# Side-chain changes in a helical minibinder against EthD

The starting design was a 75-residue minibinder whose two helices lay against a mixed helix-and-strand surface of the ethyl tert-butyl ether degradation protein EthD from Paraglaciecola. All structures and binding outcomes described here were computed, not measured.

Target sequence: MENVKLVVLYPQPLDKAQFERDYVLHLDMFQQALSIPKTDELPYTVTKFVAVGDEIPKYYQMFSMFFSSMNALQKTLTSKEMQTVASDAVRISSGGAPSILIGIDG

Starting binder sequence: SEAERERVAKETLIQLIREVEEAFETQIRNFQRALAAGEPGAREKLRRIRALGREFREWAERFIRELREELRASQ

Structure prediction before any mutation:
């Protein structure tokens, strides 16, 4: 089985406090869209980027999700809840559209 | 309206799926560069990402077609 990682990068929002409030609700939507069996750990992580020195990072936040197969990725994308989640991700990303990346094991 | 929200949600999901397709293509190009640079394992990683990209694209074409039919039927 070929493992796949889906990564969503959010640019710096116009209002960080508003983004954080919105993202709590966004994750609730996404958790409802997840139909995989529950394990002891979540299949995703959320990372906030911090400044190194004086520069503001290009991205504010990274969402990273592991899928055990291509079928698992496809199943997640076909759920009805995912239509709402995708629309919500664009709505809450006030600094511009999120960027999408795909990874495989190195 | 709810009908308009559903239409926007479907169209946004189609765009997300196309961006995932682009992400696979970007990774293909990255591994092509790695192969040219002589990185160990790059040829096998390129083979794997090409296979995954084809599988995703074939599924995406069918799923997007279905979503577009739903959009027309909801007219």
């Amino acid at each position: 089985m070929e493992n796949v990682k889906l990564v969503v990068l959010y640019p710096q929002p116009l209002d960080k406090a508003q983004f954080e409030r919105d993202y709590v609700l966004h994750l609730d939507m996404f958790q409802q869209a997840l139909s995989i069996p529950k394990t002891d750990e979540l299949p995703y992580t959320v990372t906030k980027f911090v400044a190194v020195g004086d520069e503001i990072p290009k991205y504010y936040q990274m969402f990273s999700m592991f899928f055990s197969s291509m079928n698992a990725l496809q199943k997640t994308l076909t759920s009805k809840e995912m239509q709402t989640v995708a629309s919500d991700a664009v709505r809450i990303s006030s600094g511009g559209a999120p960027s999408i990346l795909i990874g495989i094991d190195g | 309206s709810e009908a308009e929200r559903e239409r926007v949600a479907k169209e946004t999901l189609i765009q997300l799926i196309r961006e995932v397709e682009e992400a696979f293509e970007t990774q293909i190009r990255n591994f092509q560069r790695a192969l040219a640079a002589g990185e160990p394992g790059a040829r096998e990683k390129l083979r794997r990402i090409r296979a995954l990209g084809r599988e995703f694209r074939e599924w995406a074409e069918r799923f997007i077609r279905e979503l577009r039919e739903e959009l027309r039927a909801s007219q």

The binder's first helix ran from the target's helical residues Gln83, Ala86 and Ser87 to its strand residues Ile100 to Ile102. The second covered the target's helical stretch from Met70 to Thr78 and reached Glu2, Val4, Ile104 and Gly106 near the chain ends. Each variant was made from, and compared with, the best design so far, termed the incumbent.

## 1. L52Y

The L52Y change, in the second helix, seemed to hurt predicted binding severely. The binder's Leu52 had rested against the target's Glu2, Val4 and Met70. With tyrosine, no reliable binding arrangement emerged, so the longer, rigid ring may not have fitted. The starting design remained the incumbent.

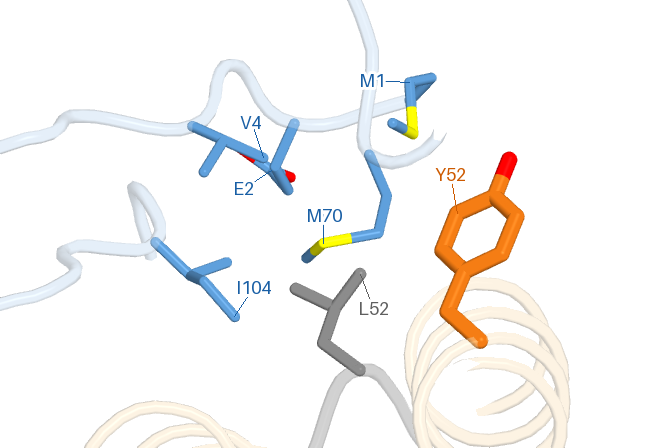
L52Y near the target's Glu2, Val4 and Met70, with the old side chain in gray, the new one in orange and target residues in blue. Each close-up shows one of several predicted models, with close polar atoms joined by dashes; the text counts only contacts that most of the models share.

## 2. Q27L

Modeling suggested that, upon Q27L in the first helix, the binder lost much of its affinity. Its Gln27 had formed a hydrogen bond to the backbone of the target's Ile102, which a leucine side chain cannot do. The variant could not be placed with confidence, perhaps for want of this anchor, and was discarded.

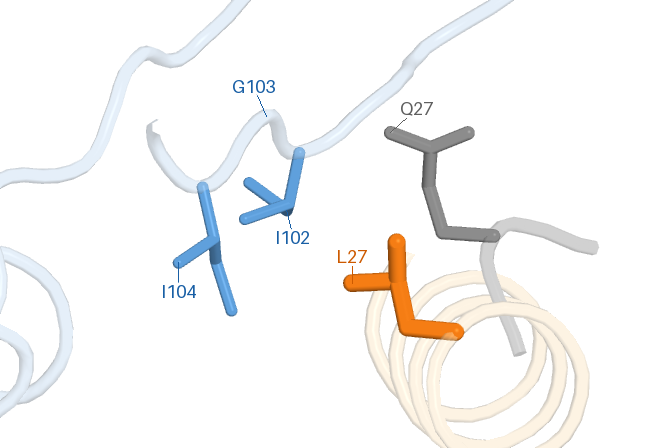
Q27L beside the target's Ile102, Gly103 and Ile104.

## 3. L13H

According to the model, L13H likely enhanced binding. The binder's Leu13 had simply leaned on the target's Gln83. Histidine kept that contact and added hydrogen bonds to Gln83 and the Leu77 backbone, plausibly satisfying polar groups that leucine could only cover. Neighboring contacts shifted too: the binder's Leu16 left the target's Ile100 for Leu77 and Ala86, and its Ile17 reached Leu77. This variant became the incumbent.

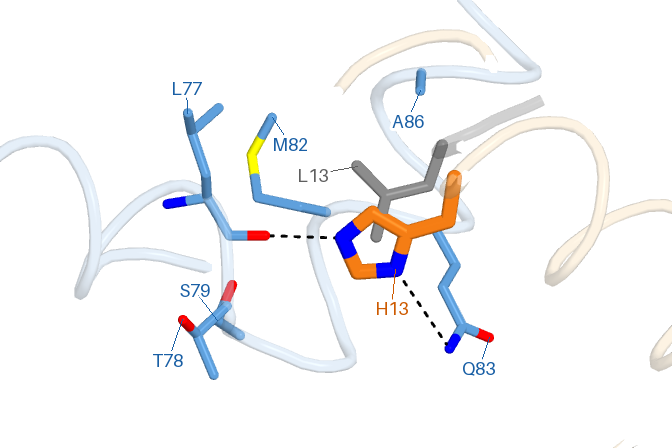
L13H among the target's Leu77, Met82 and Gln83.

## 4. Q27M and F63M

Checked in silico, Q27M with F63M looked like a large downgrade. The binder's Met27 touched the target's Ile104 but gave up the hydrogen bond to Ile102, while Met63, in the second helix, met Thr78 as phenylalanine had. The lost bond was a plausible cause, though the two effects could not be separated. Neither change was kept.

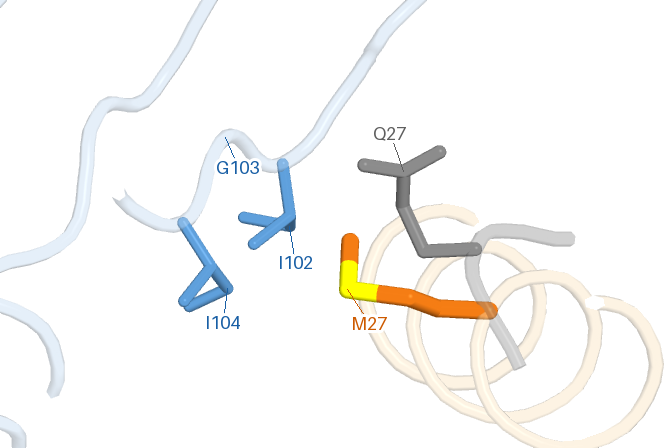
Q27M next to the target's Ile102 and Ile104.

## 5. L16F and I17T

Together, L16F and I17T appeared to weaken predicted binding greatly. The binder's Phe16 retained leucine's contacts with the target's Leu77 and Ala86 and also reached Ile100. However, the smaller, polar Thr17 lost hold of Leu77, as did the binder's Val20. Poorer coverage of that hydrophobic side chain may have outweighed the added contact, and the pair was dropped.

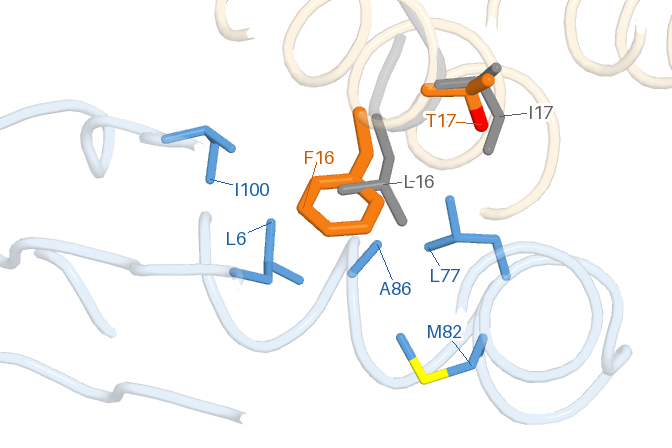
L16F and I17T near the target's Leu77, Ala86 and Ile100.

## 6. F63E

With F63E, the modeled binder lost substantial affinity. Its Phe63 had lain against the target's Thr78, which glutamate only grazed, and its Ile17 and Val20 parted from the target's Leu77. A carboxylate was probably ill suited to this largely nonpolar patch. Phenylalanine stayed.

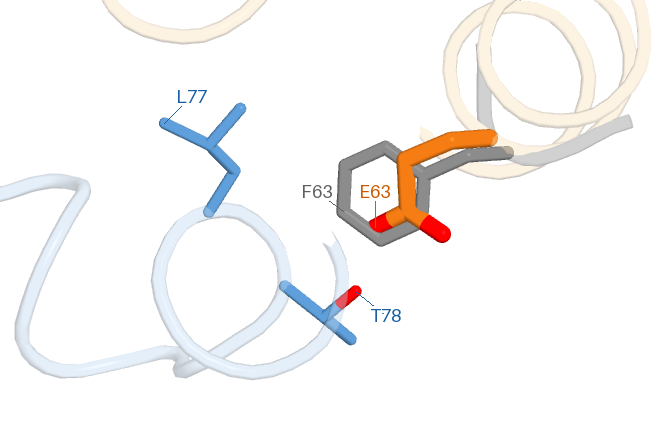
F63E beside the target's Leu77 and Thr78.

## 7. R48E and F63G

The model indicated that R48E with F63G likely diminished binding sharply. The binder's Arg48, in the second helix, had made a salt bridge with the target's Glu2, a hydrogen bond to the Asp105 backbone and a contact with Ile104. Glutamate kept only the last and brought negative charge near acidic residues. Gly63 lost Thr78 and may also have loosened its helix. Either change could have been responsible, and both were rejected.

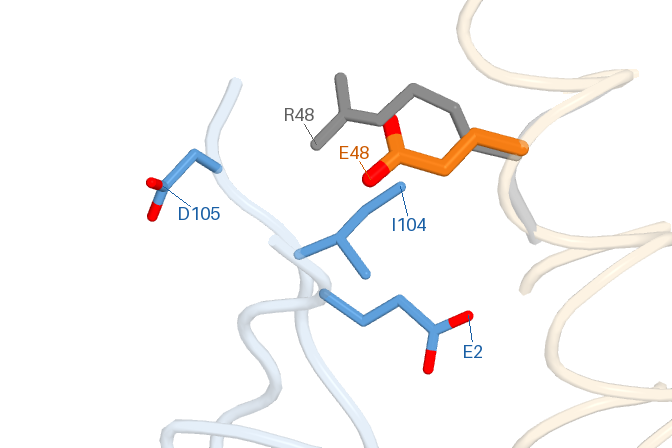
R48E near the target's Glu2, Ile104 and Asp105.

## 8. T12Q

In silico, T12Q in the first helix looked essentially neutral. The binder's Thr12 had touched the target's Ala86 and Ser87. Glutamine gained a hydrogen bond to Ser87 but left Ala86, an apparently even exchange. The incumbent was unchanged.

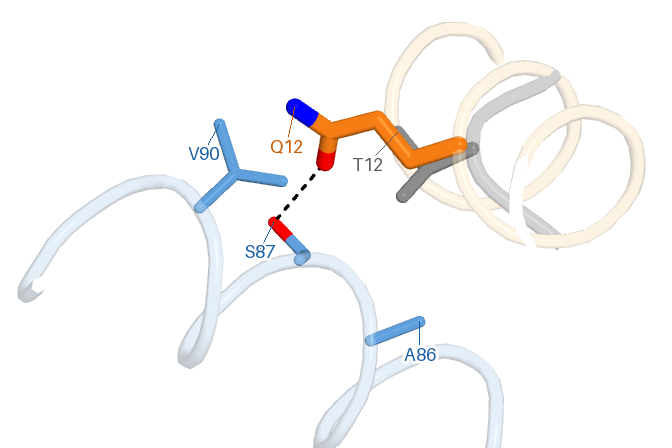
T12Q facing the target's Ala86 and Ser87.

## 9. K45A and R48H

The pairing of K45A and R48H seemed very damaging to predicted binding. The binder's Lys45 had reached the target's Gly106, whereas alanine merely brushed Ile104. His48 scarcely met the target's Met1 and Glu2, forfeiting arginine's salt bridge and backbone bond. Shortening both basic side chains probably released this end of the interface, and the pair was not retained.

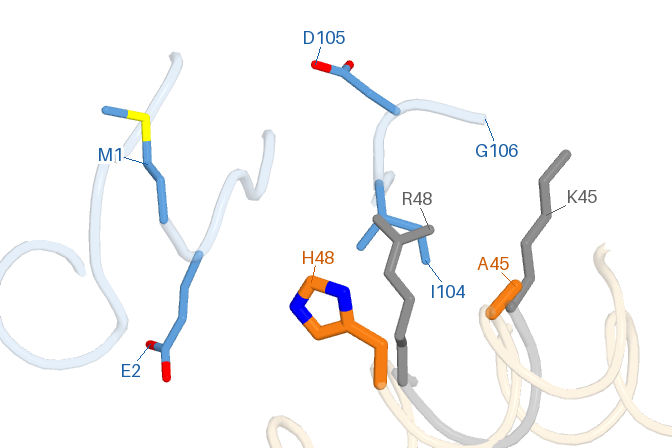
K45A and R48H near the target's Met1, Glu2, Ile104 and Gly106.

## 10. E19D and V20I

Modeling suggested that, upon E19D and V20I in the first helix, the binder gained affinity. Its Asp19 settled against the target's Ile100, which glutamate had hardly reached. Ile20 preserved valine's contacts with the target's Leu77 and Ile102 and extended to Leu6. The extra carbon may have filled this hydrophobic space better, although neither change was tested alone. Both passed into the new incumbent.

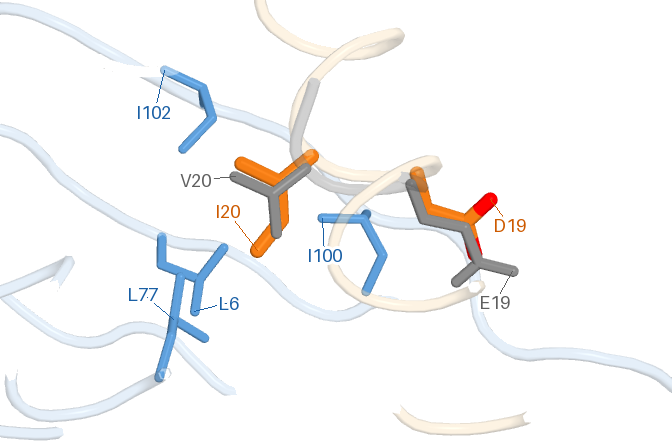
E19D and V20I against the target's Leu6, Leu77, Ile100 and Ile102.

## 11. T12A

By the model's account, T12A likely strengthened binding. Alanine touched the target's Ala86 and Ser87 just as threonine had, while the binder's Ile17 and Asp19 lost their contacts with Leu77 and Ile100. The contacts thus did not explain the gain; alanine's greater helix propensity may have contributed. The change was carried forward.

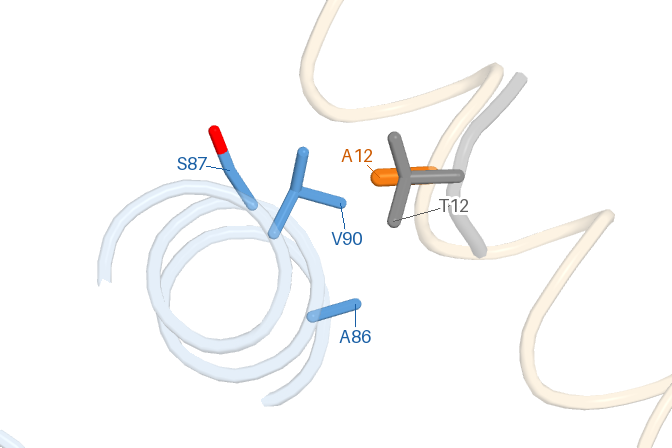
T12A facing the target's Ala86 and Ser87.

## 12. A23L

Evaluated computationally, A23L looked like a major downgrade. The binder's Ala23 had sat against the target's Ile100, Leu101 and Ile102. Leucine lost Leu101 despite its greater size, suggesting that it held the first helix away from the strand. Alanine was retained.

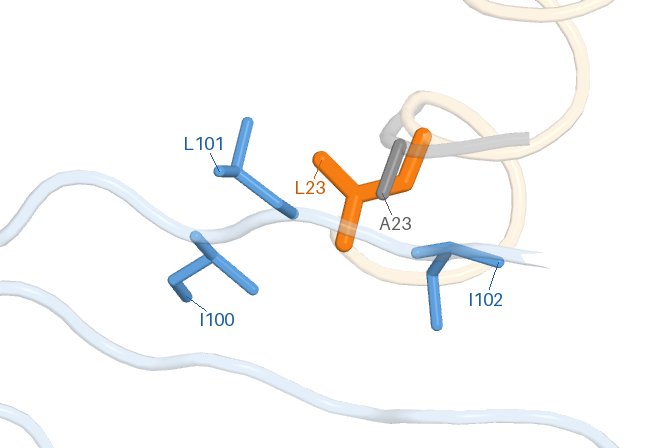
A23L over the target's Ile100, Leu101 and Ile102.

## 13. R18E

R18E seemed not to matter for predicted binding. Neither arginine nor glutamate at this first-helix position made a stable contact with the target, which probably explained why the charge reversal was tolerated. It was not adopted.

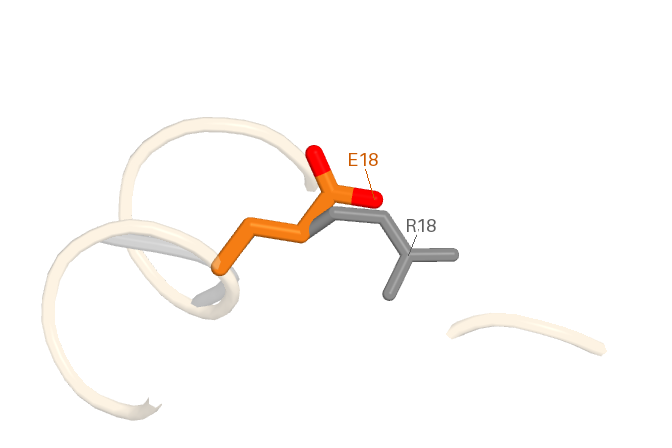
R18E, with no target residue close enough to be drawn.

## 14. Q27M

Upon Q27M alone, the binder was predicted to lose affinity. Methionine lay against the target's Ile102 and Ile104 but could not reproduce glutamine's backbone hydrogen bond. Together with the leucine result, this suggested that nonpolar contact was no substitute for that bond. The binder kept Gln27.

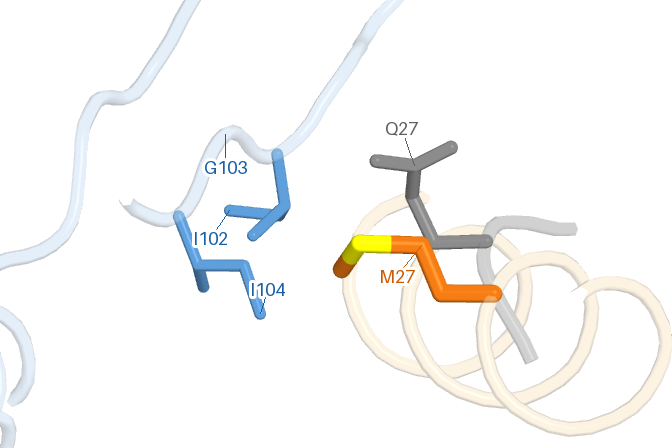
Q27M alongside the target's Ile102 and Ile104.

## 15. R48Y

The model implied that R48Y likely diminished binding. The binder's Tyr48 hydrogen-bonded to the backbone of the target's Met1 and Asn3 and touched Glu2 and Ile104. These interactions apparently did not repay the loss of arginine's Glu2 salt bridge and Asp105 backbone bond, so the incumbent stood.

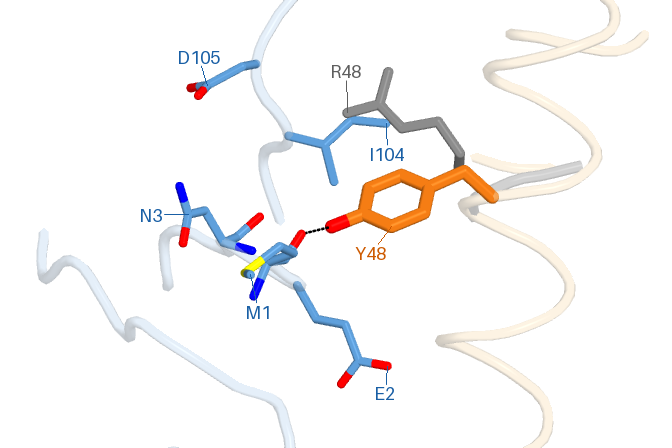
R48Y among the target's Met1, Glu2, Asn3 and Ile104.

## 16. R48W and L52V

Examined in silico, R48W with L52V amounted to a large downgrade. The binder's Trp48 spread across the target's Met1, Glu2, Val4 and Ile104 without arginine's polar bonds. The shorter Val52 kept Met70 and met Met1 but lost Glu2 and Val4. The result again fitted a preference for arginine, though valine may have shared the cost. Both changes were discarded.

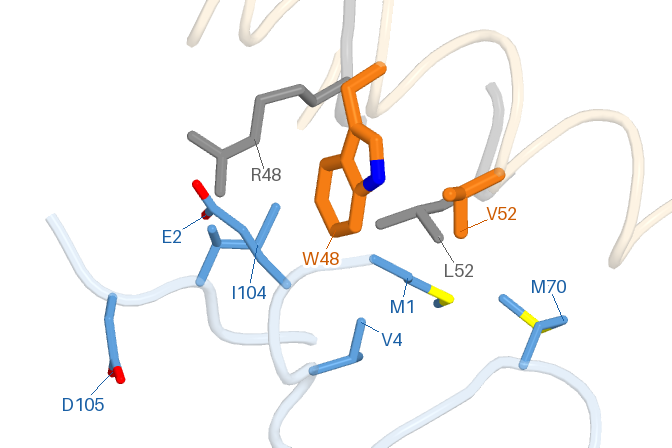
R48W and L52V near the target's Met1, Glu2, Val4, Met70 and Ile104.

## 17. L67F

L67F, late in the second helix, appeared to hurt predicted binding. The binder's Leu67 had only skimmed the target's Gln83, whereas phenylalanine pressed against it. The contacts offered no clear reason for the decline, and leucine was kept.

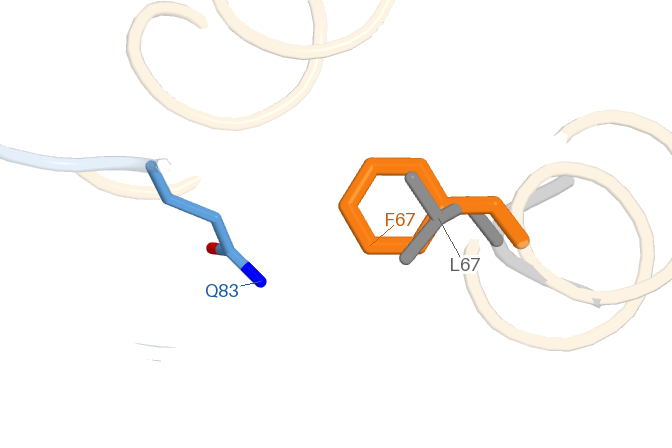
L67F next to the target's Gln83.

## 18. K10I and F24W

Modeling suggested that, with K10I and F24W, the binder retained its affinity. Its residue 10 remained at the fringe of the target's Gln83. Trp24 kept phenylalanine's contacts with the target's Met70 and Ile102 and added Val4 and Ile104, but the binder's Leu52 and Phe31 lost those same partners. The larger ring seemingly took over contacts from its neighbors, and the incumbent was unchanged.

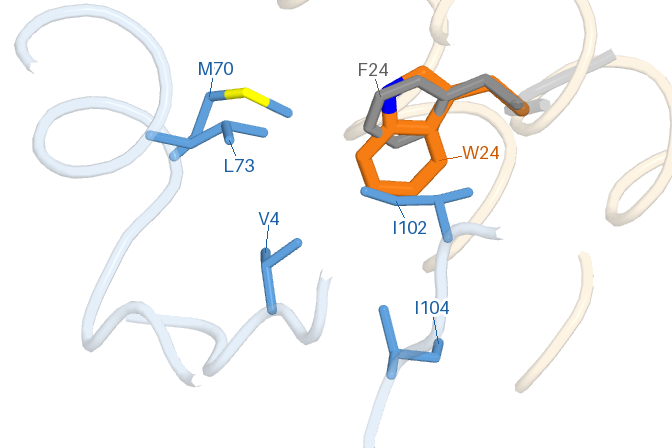
F24W among the target's Val4, Met70, Ile102 and Ile104.

## 19. F63L

According to the model, F63L likely had little effect on binding. The binder's Leu63 touched the target's Leu77 and Thr78 only lightly, where phenylalanine had rested on Thr78. Since glutamate had also made light contact yet fared far worse, nonpolar character may have mattered more than close contact. The change was not adopted.

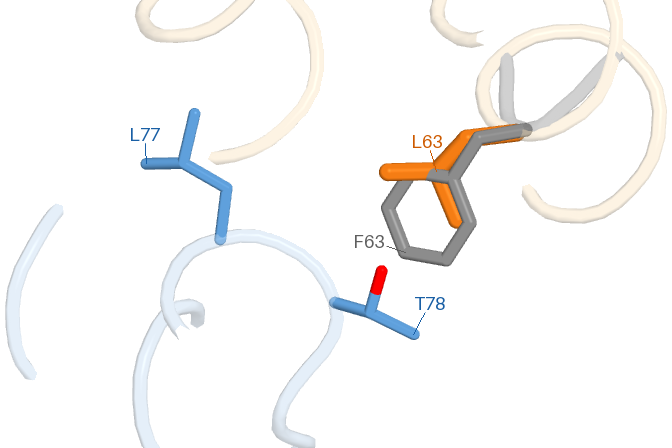
F63L beside the target's Leu77 and Thr78.

## The final design and the target's preferences

The best design carried T12A, L13H, E19D and V20I, all in the first helix. It was predicted to bind far better than the starting design, with a confidently modeled interface.

Final binder sequence: SEAERERVAKEAHIQLIRDIEEAFETQIRNFQRALAAGEPGAREKLRRIRALGREFREWAERFIRELREELRASQ

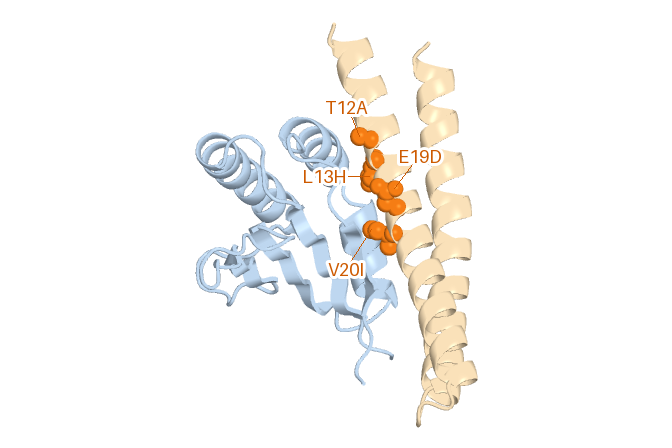
The final complex, with the target in pale blue, the binder in pale orange and the side chains that differ from the start as orange spheres.

The predictions favored a hydrophobic center flanked by polar anchors. On the binder, these anchors were His13, bonding to the target's Leu77 backbone; Gln27, bonding to its Ile102 backbone; and Arg48, engaging Glu2 and the Asp105 backbone. Between them, the binder's Ile20, Phe24, Leu52, Phe56 and Trp59 together covered the target's Met70, Leu73, Leu77 and Ile102, although Ile20 was introduced only alongside Asp19, and Phe56 and Trp59 were never varied.

Alanine was favored at binder positions 12 and 23, and phenylalanine or leucine at 63. The predictions argued against nonpolar replacements for Gln27, removal of Arg48, an acidic residue at 63, and the added bulk of leucine at 23, tyrosine at 52 or phenylalanine at 67. Overall, they favored side chains that fitted the available space and preserved the bonds to the target's backbone.